Researcher: The target is UPF0235 protein DRQ04_00630, or possibly one domain of it: MESVIRFRVKPGAGRNRVLGVDELGIVHVEIKEPPQKGKANRELIRFLARLTGIDREKIRIKSGLTSRDKRIAFEGADRETVLSRIIG

The starting design is an 89-residue minibinder: SISLKKAMRIYKIMYIQYRYVNPRPDEEDFKDMFKEFLEENLGYIKDFDSLYNSVKEATGLSFEEEVEYGEEDLNEDLDSLEDIINEDD

Backbone model:
Amino acid sequence: MESVIRFRVKPGAGRNRVLGVDELGIVHVEIKEPPQKGKANRELIRFLARLTGIDREKIRIKSGLTSRDKRIAFEGADRETVLSRIIG
Amino acid sequence: SISLKKAMRIYKIMYIQYRYVNPRPDEEDFKDMFKEFLEENLGYIKDFDSLYNSVKEATGLSFEEEVEYGEEDLNEDLDSLEDIINEDD
């Protein structure tokens, strides 16, 4: 079982922060790492693992590797649980 | 259309970046992202599955083996993909 959540990512922001969820259900986040060398992508996964308590190996970028608009899969947790932990 | 050589370069960059970021990779997710990137820049690709299989075989980069990439393996960044796809063949 996996849940998929849409994210809009702002890299190079100097800090990791959840900005909120818009009316389309897209989670807006700032990531401290720059986009180059996959740094923002890897930091995003690390950040989400910390927020949700889900092991990093169970979090995967499902789409949007090259885009700020991403779909991220979370194994072993339903969508509502993941969102509550992110938004908190 | 896209040459096999150019497709292989794009595939390699995306593959290494994808494996660097995703500890448990999913080949179908990667294949979809590769297709989306190519089609966004080149339009519809006839027989994409055939192209994908050719590129996978020619590069030897598969999802059946466990691999670990570090930052030192990222010789080219995802930003270079736009330049590569726009190069003259």

Where does it sit?

Modeller: Across a face of the target formed by the loop around Lys37 and Gly38, the helix carrying Asn41, Arg42 and Ile45, the strand from Ile59 to Ser63, and the loop around Leu65. The face is rich in positive charge, with some hydrophobic patches. All structures and outcomes here are computed, not measured in any assay.

Researcher: Does Val21→Ala/Arg24→Lys/Asp26→Asn tend to improve or spoil binding?

Modeller: It improves predicted binding and becomes the baseline. At the end of binder helix 1, Ala21 keeps valine's contact with target Asn41 but not Ile61. In the next loop, Lys24 stays against target Glu57 but loses arginine's salt bridge to Glu75, and Asn26 still meets Arg60. Binder Met14 and Tyr18 now reach target Leu65, so the helix may seat better, though no single edit can be credited.

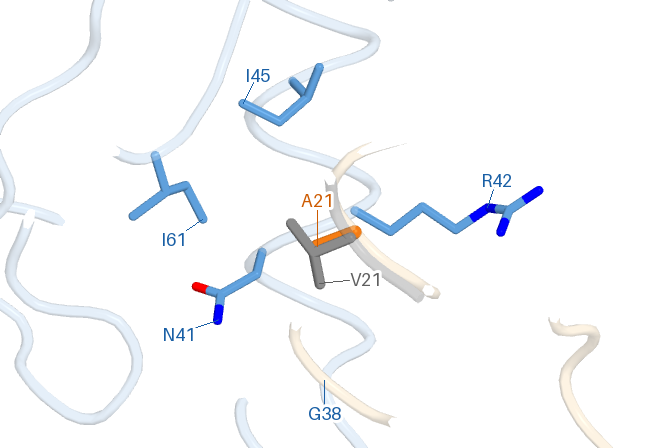
Val21→Ala near Asn41 and Ile61, with the old side chain gray, the new one orange and target residues blue. These views use one predicted model apiece and draw its polar contacts as dashes; the text goes by what most predictions agree on, which may be fewer bonds.

Researcher: Does Pro23→Phe/Asp29→Glu/Phe37→Trp strengthen binding?

Modeller: No, predicted binding gets far weaker, with no reliable placement on the target. In the starting design, loop residue Pro23 rests on target Arg56 and Glu57, while Asp29 in helix 2 pairs with Arg60 and Lys62. Binder Phe37 lies on target Thr66. All three grow, so crowding is plausible.

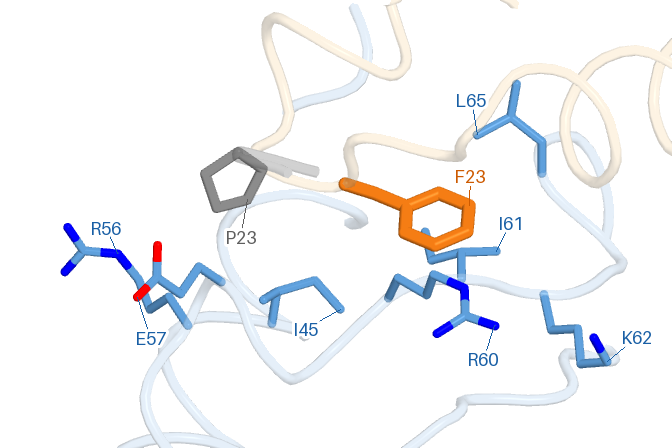
Pro23→Phe, laid onto the earlier pose, near target Arg56 and Glu57.

Researcher: Would you keep or drop Met14→Glu/Leu74→Ile/Asp77→Glu?

Modeller: Drop it; modelled binding suffers. Glu14 in helix 1 only grazes target Leu65, a hydrophobic partner that probably suits methionine better. In a binder loop, Ile74 still meets target Lys37, but Glu77 loses aspartate's contacts with target Gln36 and Lys37.

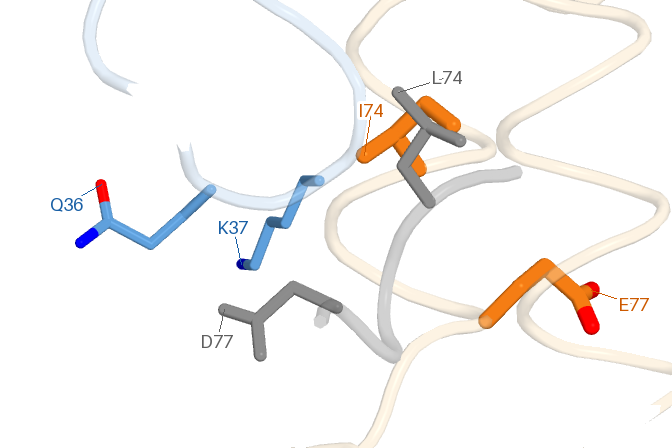
Leu74→Ile and Asp77→Glu beside target Gln36 and Lys37.

Researcher: Might Phe37→Tyr/Leu74→Phe/Leu81→Arg bind more poorly?

Modeller: Yes, poorer binding is expected. Binder Tyr37 slips to the edge of target Thr66, which Arg81 in helix 4 only brushes, as leucine does. Phe74 keeps its contact with target Lys37, but binder Gln17 loses its own, perhaps displaced by the ring.

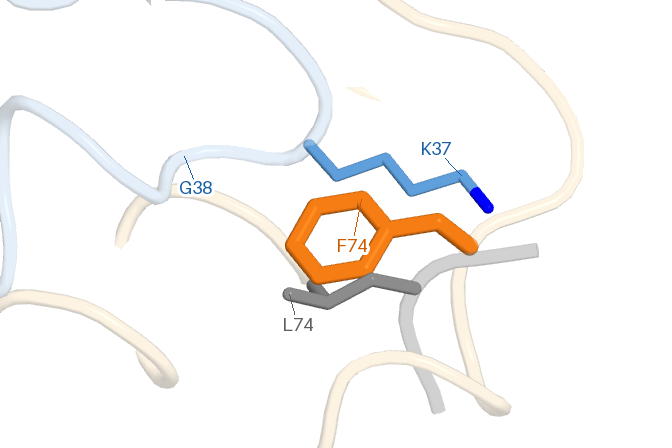
Leu74→Phe near target Lys37 and Gly38.

Researcher: Does Asn22→His/Glu40→Gln/Ser62→Gly make this a weaker binder?

Modeller: No, a stronger one by prediction, and the new baseline. His22, just after helix 1, keeps asparagine's contact with target Arg60 and hydrogen bond to the Ile61 backbone, and its ring also reaches Ile45. Binder Lys24 gains a salt bridge to target Glu57, and binder Glu36 bonds to the Gly64 backbone. Binder positions 40 and 62 have no lasting target contact, so histidine is the likeliest contributor, though it isn't isolated.

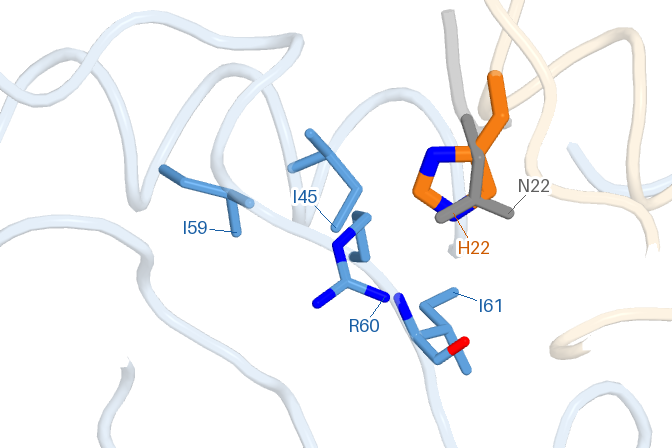
Asn22→His among target Ile45, Arg60 and Ile61.

Researcher: Does Glu68→Asp help or harm binding?

Modeller: Neither, in the predictions, so the baseline stands. Either acid in this binder loop forms a salt bridge with target Arg42, suggesting that the exact length matters little.

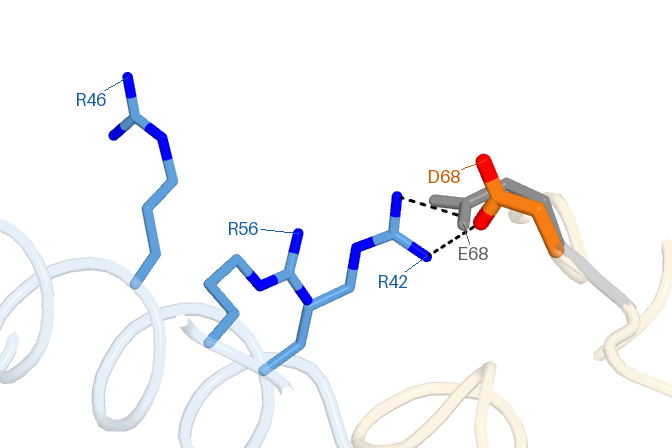
Glu68→Asp near target Arg42.

Researcher: Does Ala21→Ser strengthen binding?

Modeller: No, predicted binding stays about the same, and alanine remains. Serine keeps target Asn41 and adds Arg42, while binder Lys24 loses its salt bridge. A small polar side chain appears to fit here too.

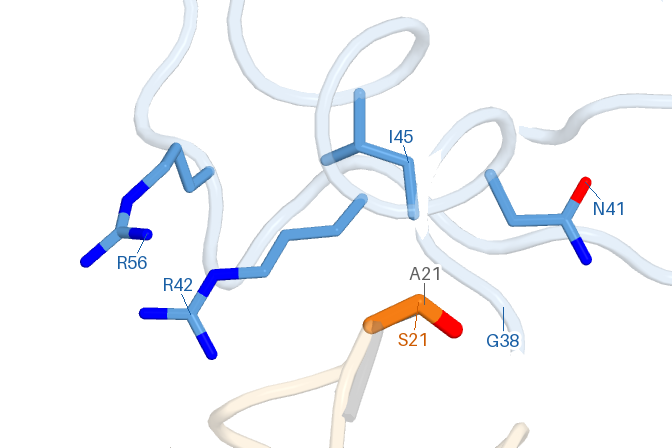
Ala21→Ser beside target Asn41 and Arg42.

Researcher: Is Ala21→Val/His22→Asn/Met33→Ile one to keep or drop?

Modeller: Drop it; predicted binding falls. Val21 adds target Arg42 and Ile61, but binder Met14 and Tyr18 leave Leu65, as though the extra bulk lifts the helix. Asn22 gives up target Ile45. In helix 2, Ile33 keeps methionine's contacts with target Lys62, Ser63 and Leu65, but not Ile61.

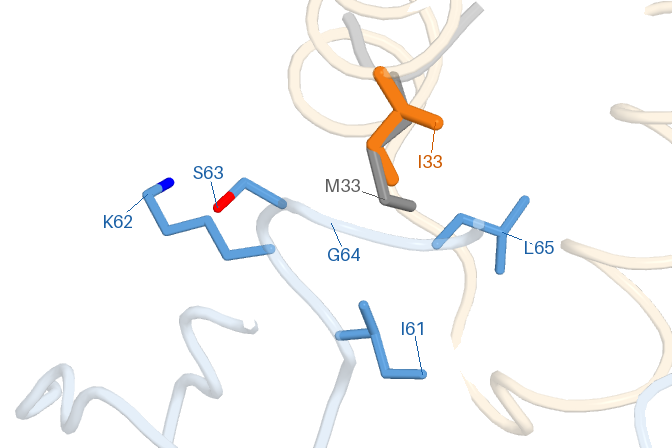
Met33→Ile along target Ile61 to Leu65.

Researcher: Might Gln17→Asn/Tyr18→His/Tyr20→Lys be expected to bind more poorly?

Modeller: Yes, far more poorly; the prediction finds no convincing arrangement. In the baseline's helix 1, Gln17 covers target Lys37 and Gly38, Tyr18 meets Leu65, and Tyr20 lies across Gly38, Lys39 and Arg42. Smaller side chains may fall short, and Lys20 would bring positive charge to an already positive patch.

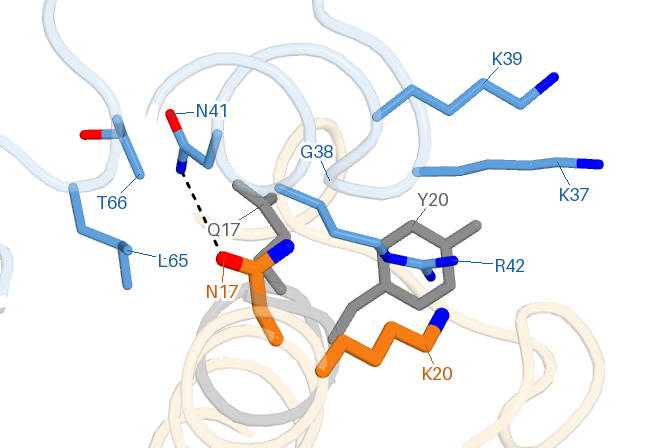
Tyr20→Lys and Gln17→Asn near target Lys37, Gly38, Lys39 and Arg42.

Researcher: Does Ala21→Lys weaken the binder?

Modeller: Yes, predicted binding is much weaker, and no trustworthy complex emerges. Alanine tucks against target Asn41. A long, positive side chain probably lacks room there and is repelled by neighbouring Arg42.

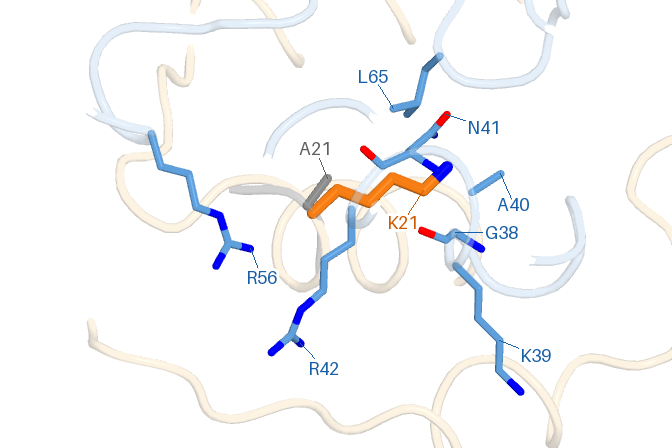
Ala21→Lys, laid onto the earlier pose, near target Asn41 and Arg42.

Researcher: Does Tyr18→Phe/Glu36→Thr/Glu76→Asp tend to improve or spoil binding?

Modeller: It spoils modelled binding badly, leaving the binder's position uncertain. Tyr18, which rests on target Leu65, loses its hydroxyl, and Glu76 is only marginally in contact with target Lys37. Threonine may be too short for the bond that Glu36 makes from helix 2 to the target's Gly64 backbone, but the cause is unresolved.

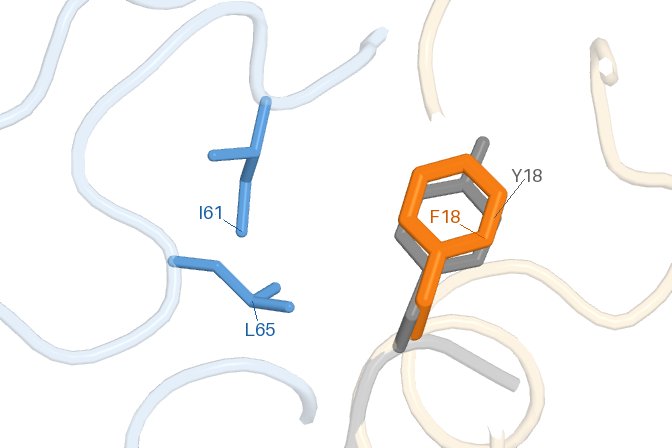
Tyr18→Phe near target Ile61 and Leu65.

Researcher: Does Met33→Leu strengthen binding?

Modeller: Yes, predicted binding strengthens, and this becomes the baseline. Leucine keeps target Lys62, Ser63 and Leu65 and gives up Ile61, so the contacts don't explain the gain. Being less flexible than methionine, it may cost less to hold in place. Isoleucine makes the same contacts, but its accompanying edits prevent a fair comparison.

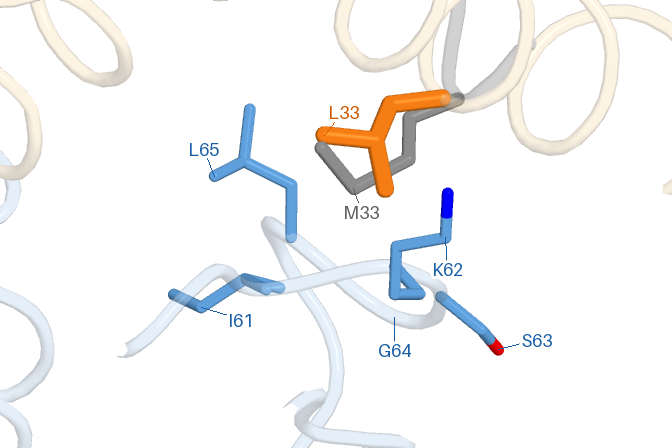
Met33→Leu against target Lys62, Ser63 and Leu65.

Researcher: Would you keep or drop Tyr20→Gln/Glu36→His/Leu78→Tyr?

Modeller: Drop it; predicted binding suffers greatly. Gln20 keeps target Gly38 and Arg42 and adds hydrogen bonds. Tyr78 in helix 4 spreads over target Pro11, Pro35, Thr66 and Arg68, where leucine hardly makes contact. But His36 loses glutamate's bonds to target Ser63 and Gly64, and binder Asp29 no longer rests against Lys62. The new contacts may come at the cost of the fit along the strand.

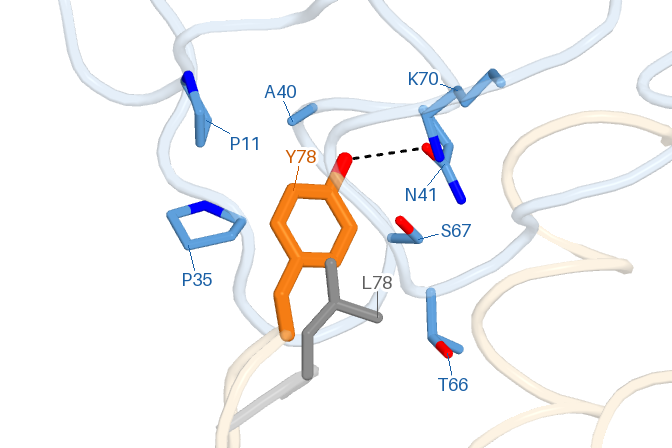
Leu78→Tyr near target Pro11, Pro35 and Thr66, with the old binder laid onto the new pose.

Researcher: Might Gln17→Trp/Glu36→Gln/Glu71→Val bind more poorly?

Modeller: Yes, much poorer binding is expected. Trp17 trades target Lys37 for Lys39, and binder Tyr20 leaves Gly38. Binder Gln36 keeps the bond to the target's Gly64 backbone but not to Ser63, and loop residue Val71 cannot form glutamate's salt bridge with Lys39. Added bulk and lost negative charge could both contribute.

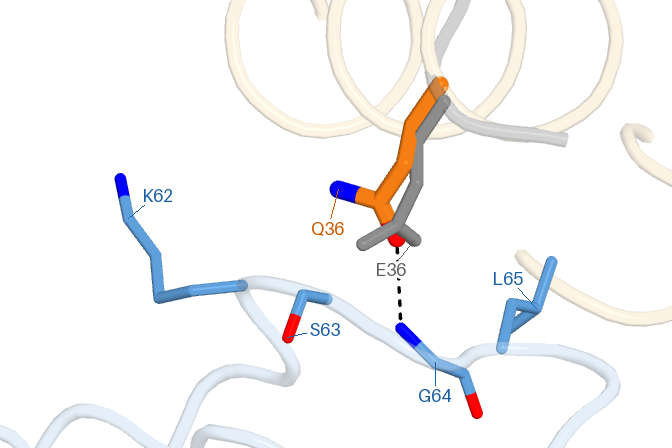
Glu36→Gln beside target Ser63 and Gly64.

Researcher: Does Ala21→Leu make it a weaker binder?

Modeller: Yes, weaker by prediction. Leucine reaches beyond target Asn41 to Arg42, Ile45 and Ile61, yet binder Met14 leaves Leu65 and Gln17 leaves Lys37 and Gly38. As with valine, a larger side chain seems to gain local contact while unseating the rest of helix 1.

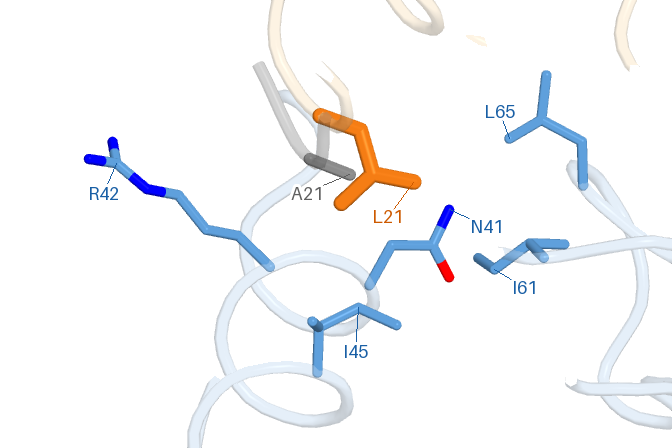
Ala21→Leu among target Asn41, Arg42, Ile45 and Ile61.

Researcher: Does Gln17→Arg/His22→Gln/Lys24→Pro help or harm binding?

Modeller: It harms predicted binding severely, and no dependable pose remains. Arg17 would put positive charge beside target Lys37, and Gln22 removes the ring that meets Ile45. Pro24 cannot pair with target Glu57 and may distort the binder's loop.

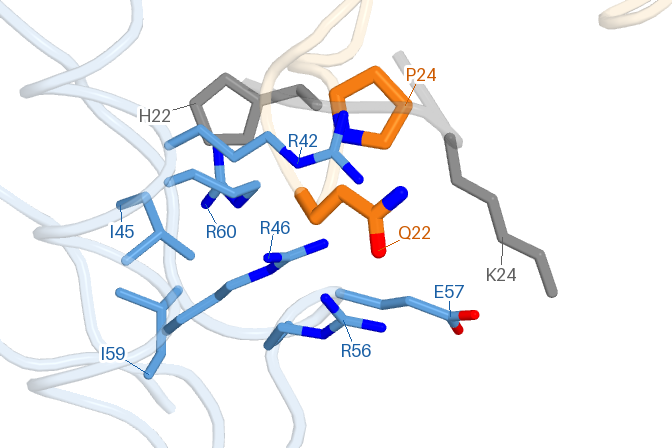
His22→Gln and Lys24→Pro, laid onto the earlier pose, near target Ile45, Glu57 and Arg60.

Researcher: Does Glu36→Arg/Glu76→Lys/Leu78→Ala strengthen binding?

Modeller: No, modelled binding gets weaker. Binder Arg36 loses the bonds to target Ser63 and Gly64 and sits near target Arg71, which probably repels it. Lys76 and Ala78 give up already marginal contacts, and binder Glu71 loses its salt bridge to target Lys39.

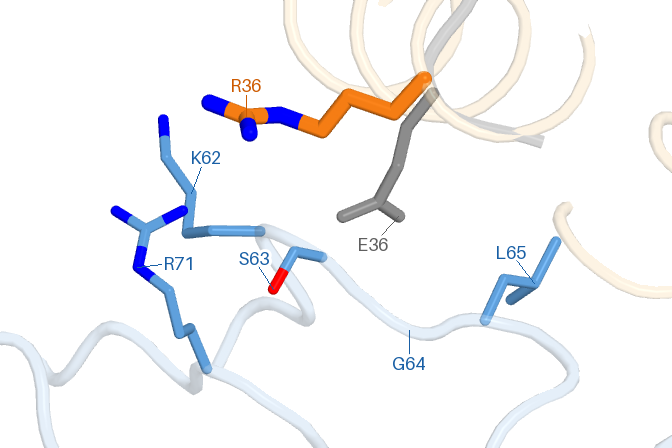
Glu36→Arg near target Ser63, Gly64 and Arg71.

Researcher: Would you keep or drop His22→Gln/Glu71→Gln/Leu74→Ile?

Modeller: Either way; predicted binding hardly shifts, so the baseline stays. Gln22 loses target Ile45 but bonds to the backbones of both Ile59 and Ile61. Binder Gln71 gives up the salt bridge to target Lys39, and Ile74 still meets Lys37. Unless the effects cancel, that bridge is dispensable, and Gln22 and Ile74 are unlikely culprits in the earlier losses.

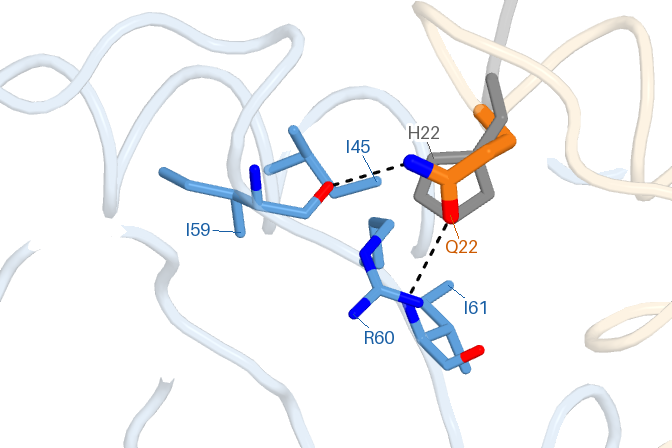
His22→Gln beside target Ile45, Ile59 and Ile61.

Researcher: Which candidate is best overall?

Modeller: The one carrying Val21→Ala/Asn22→His/Arg24→Lys/Asp26→Asn/Met33→Leu/Glu40→Gln/Ser62→Gly. It is predicted to bind far better than the start, with a confidently modelled interface.

Its sequence is: SISLKKAMRIYKIMYIQYRYAHPKPNEEDFKDLFKEFLEQNLGYIKDFDSLYNSVKEATGLGFEEEVEYGEEDLNEDLDSLEDIINEDD

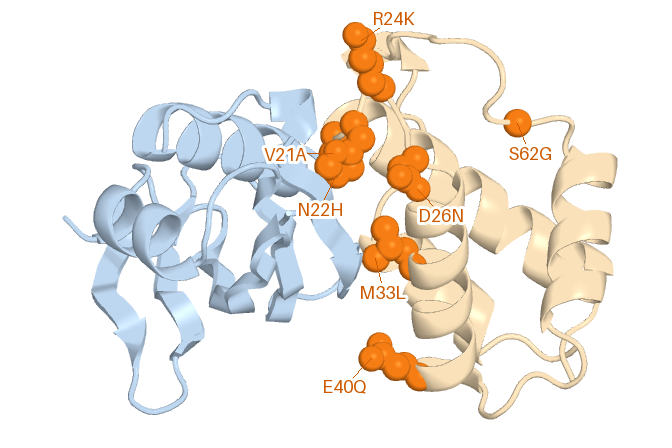
The final complex, with the target pale blue, the binder pale orange and side chains that differ from the start as orange spheres.

Researcher: So what does this target want from a binder?

Modeller: The predictions favor a closely seated helix 1, with alanine or serine at binder position 21 against target Asn41. Binder Met14 and Tyr18 then lie on target Leu65, and Gln17 and Tyr20 cover the stretch from Lys37 to Arg42. Position 22 suits a side chain such as histidine or glutamine, with hydrogen bonding to the target strand's backbone.

In helix 2, they favor leucine over methionine at 33, and retain Asp29 against target Arg60 and Lys62, and Glu36 against Ser63 and Gly64. Every candidate replacing Gln17, Tyr18, Tyr20 or Glu36 fares worse, though always alongside other edits. The predictions argue against bulk at 21, new positive charge facing the target's lysines and arginines, and extra contacts that displace existing ones.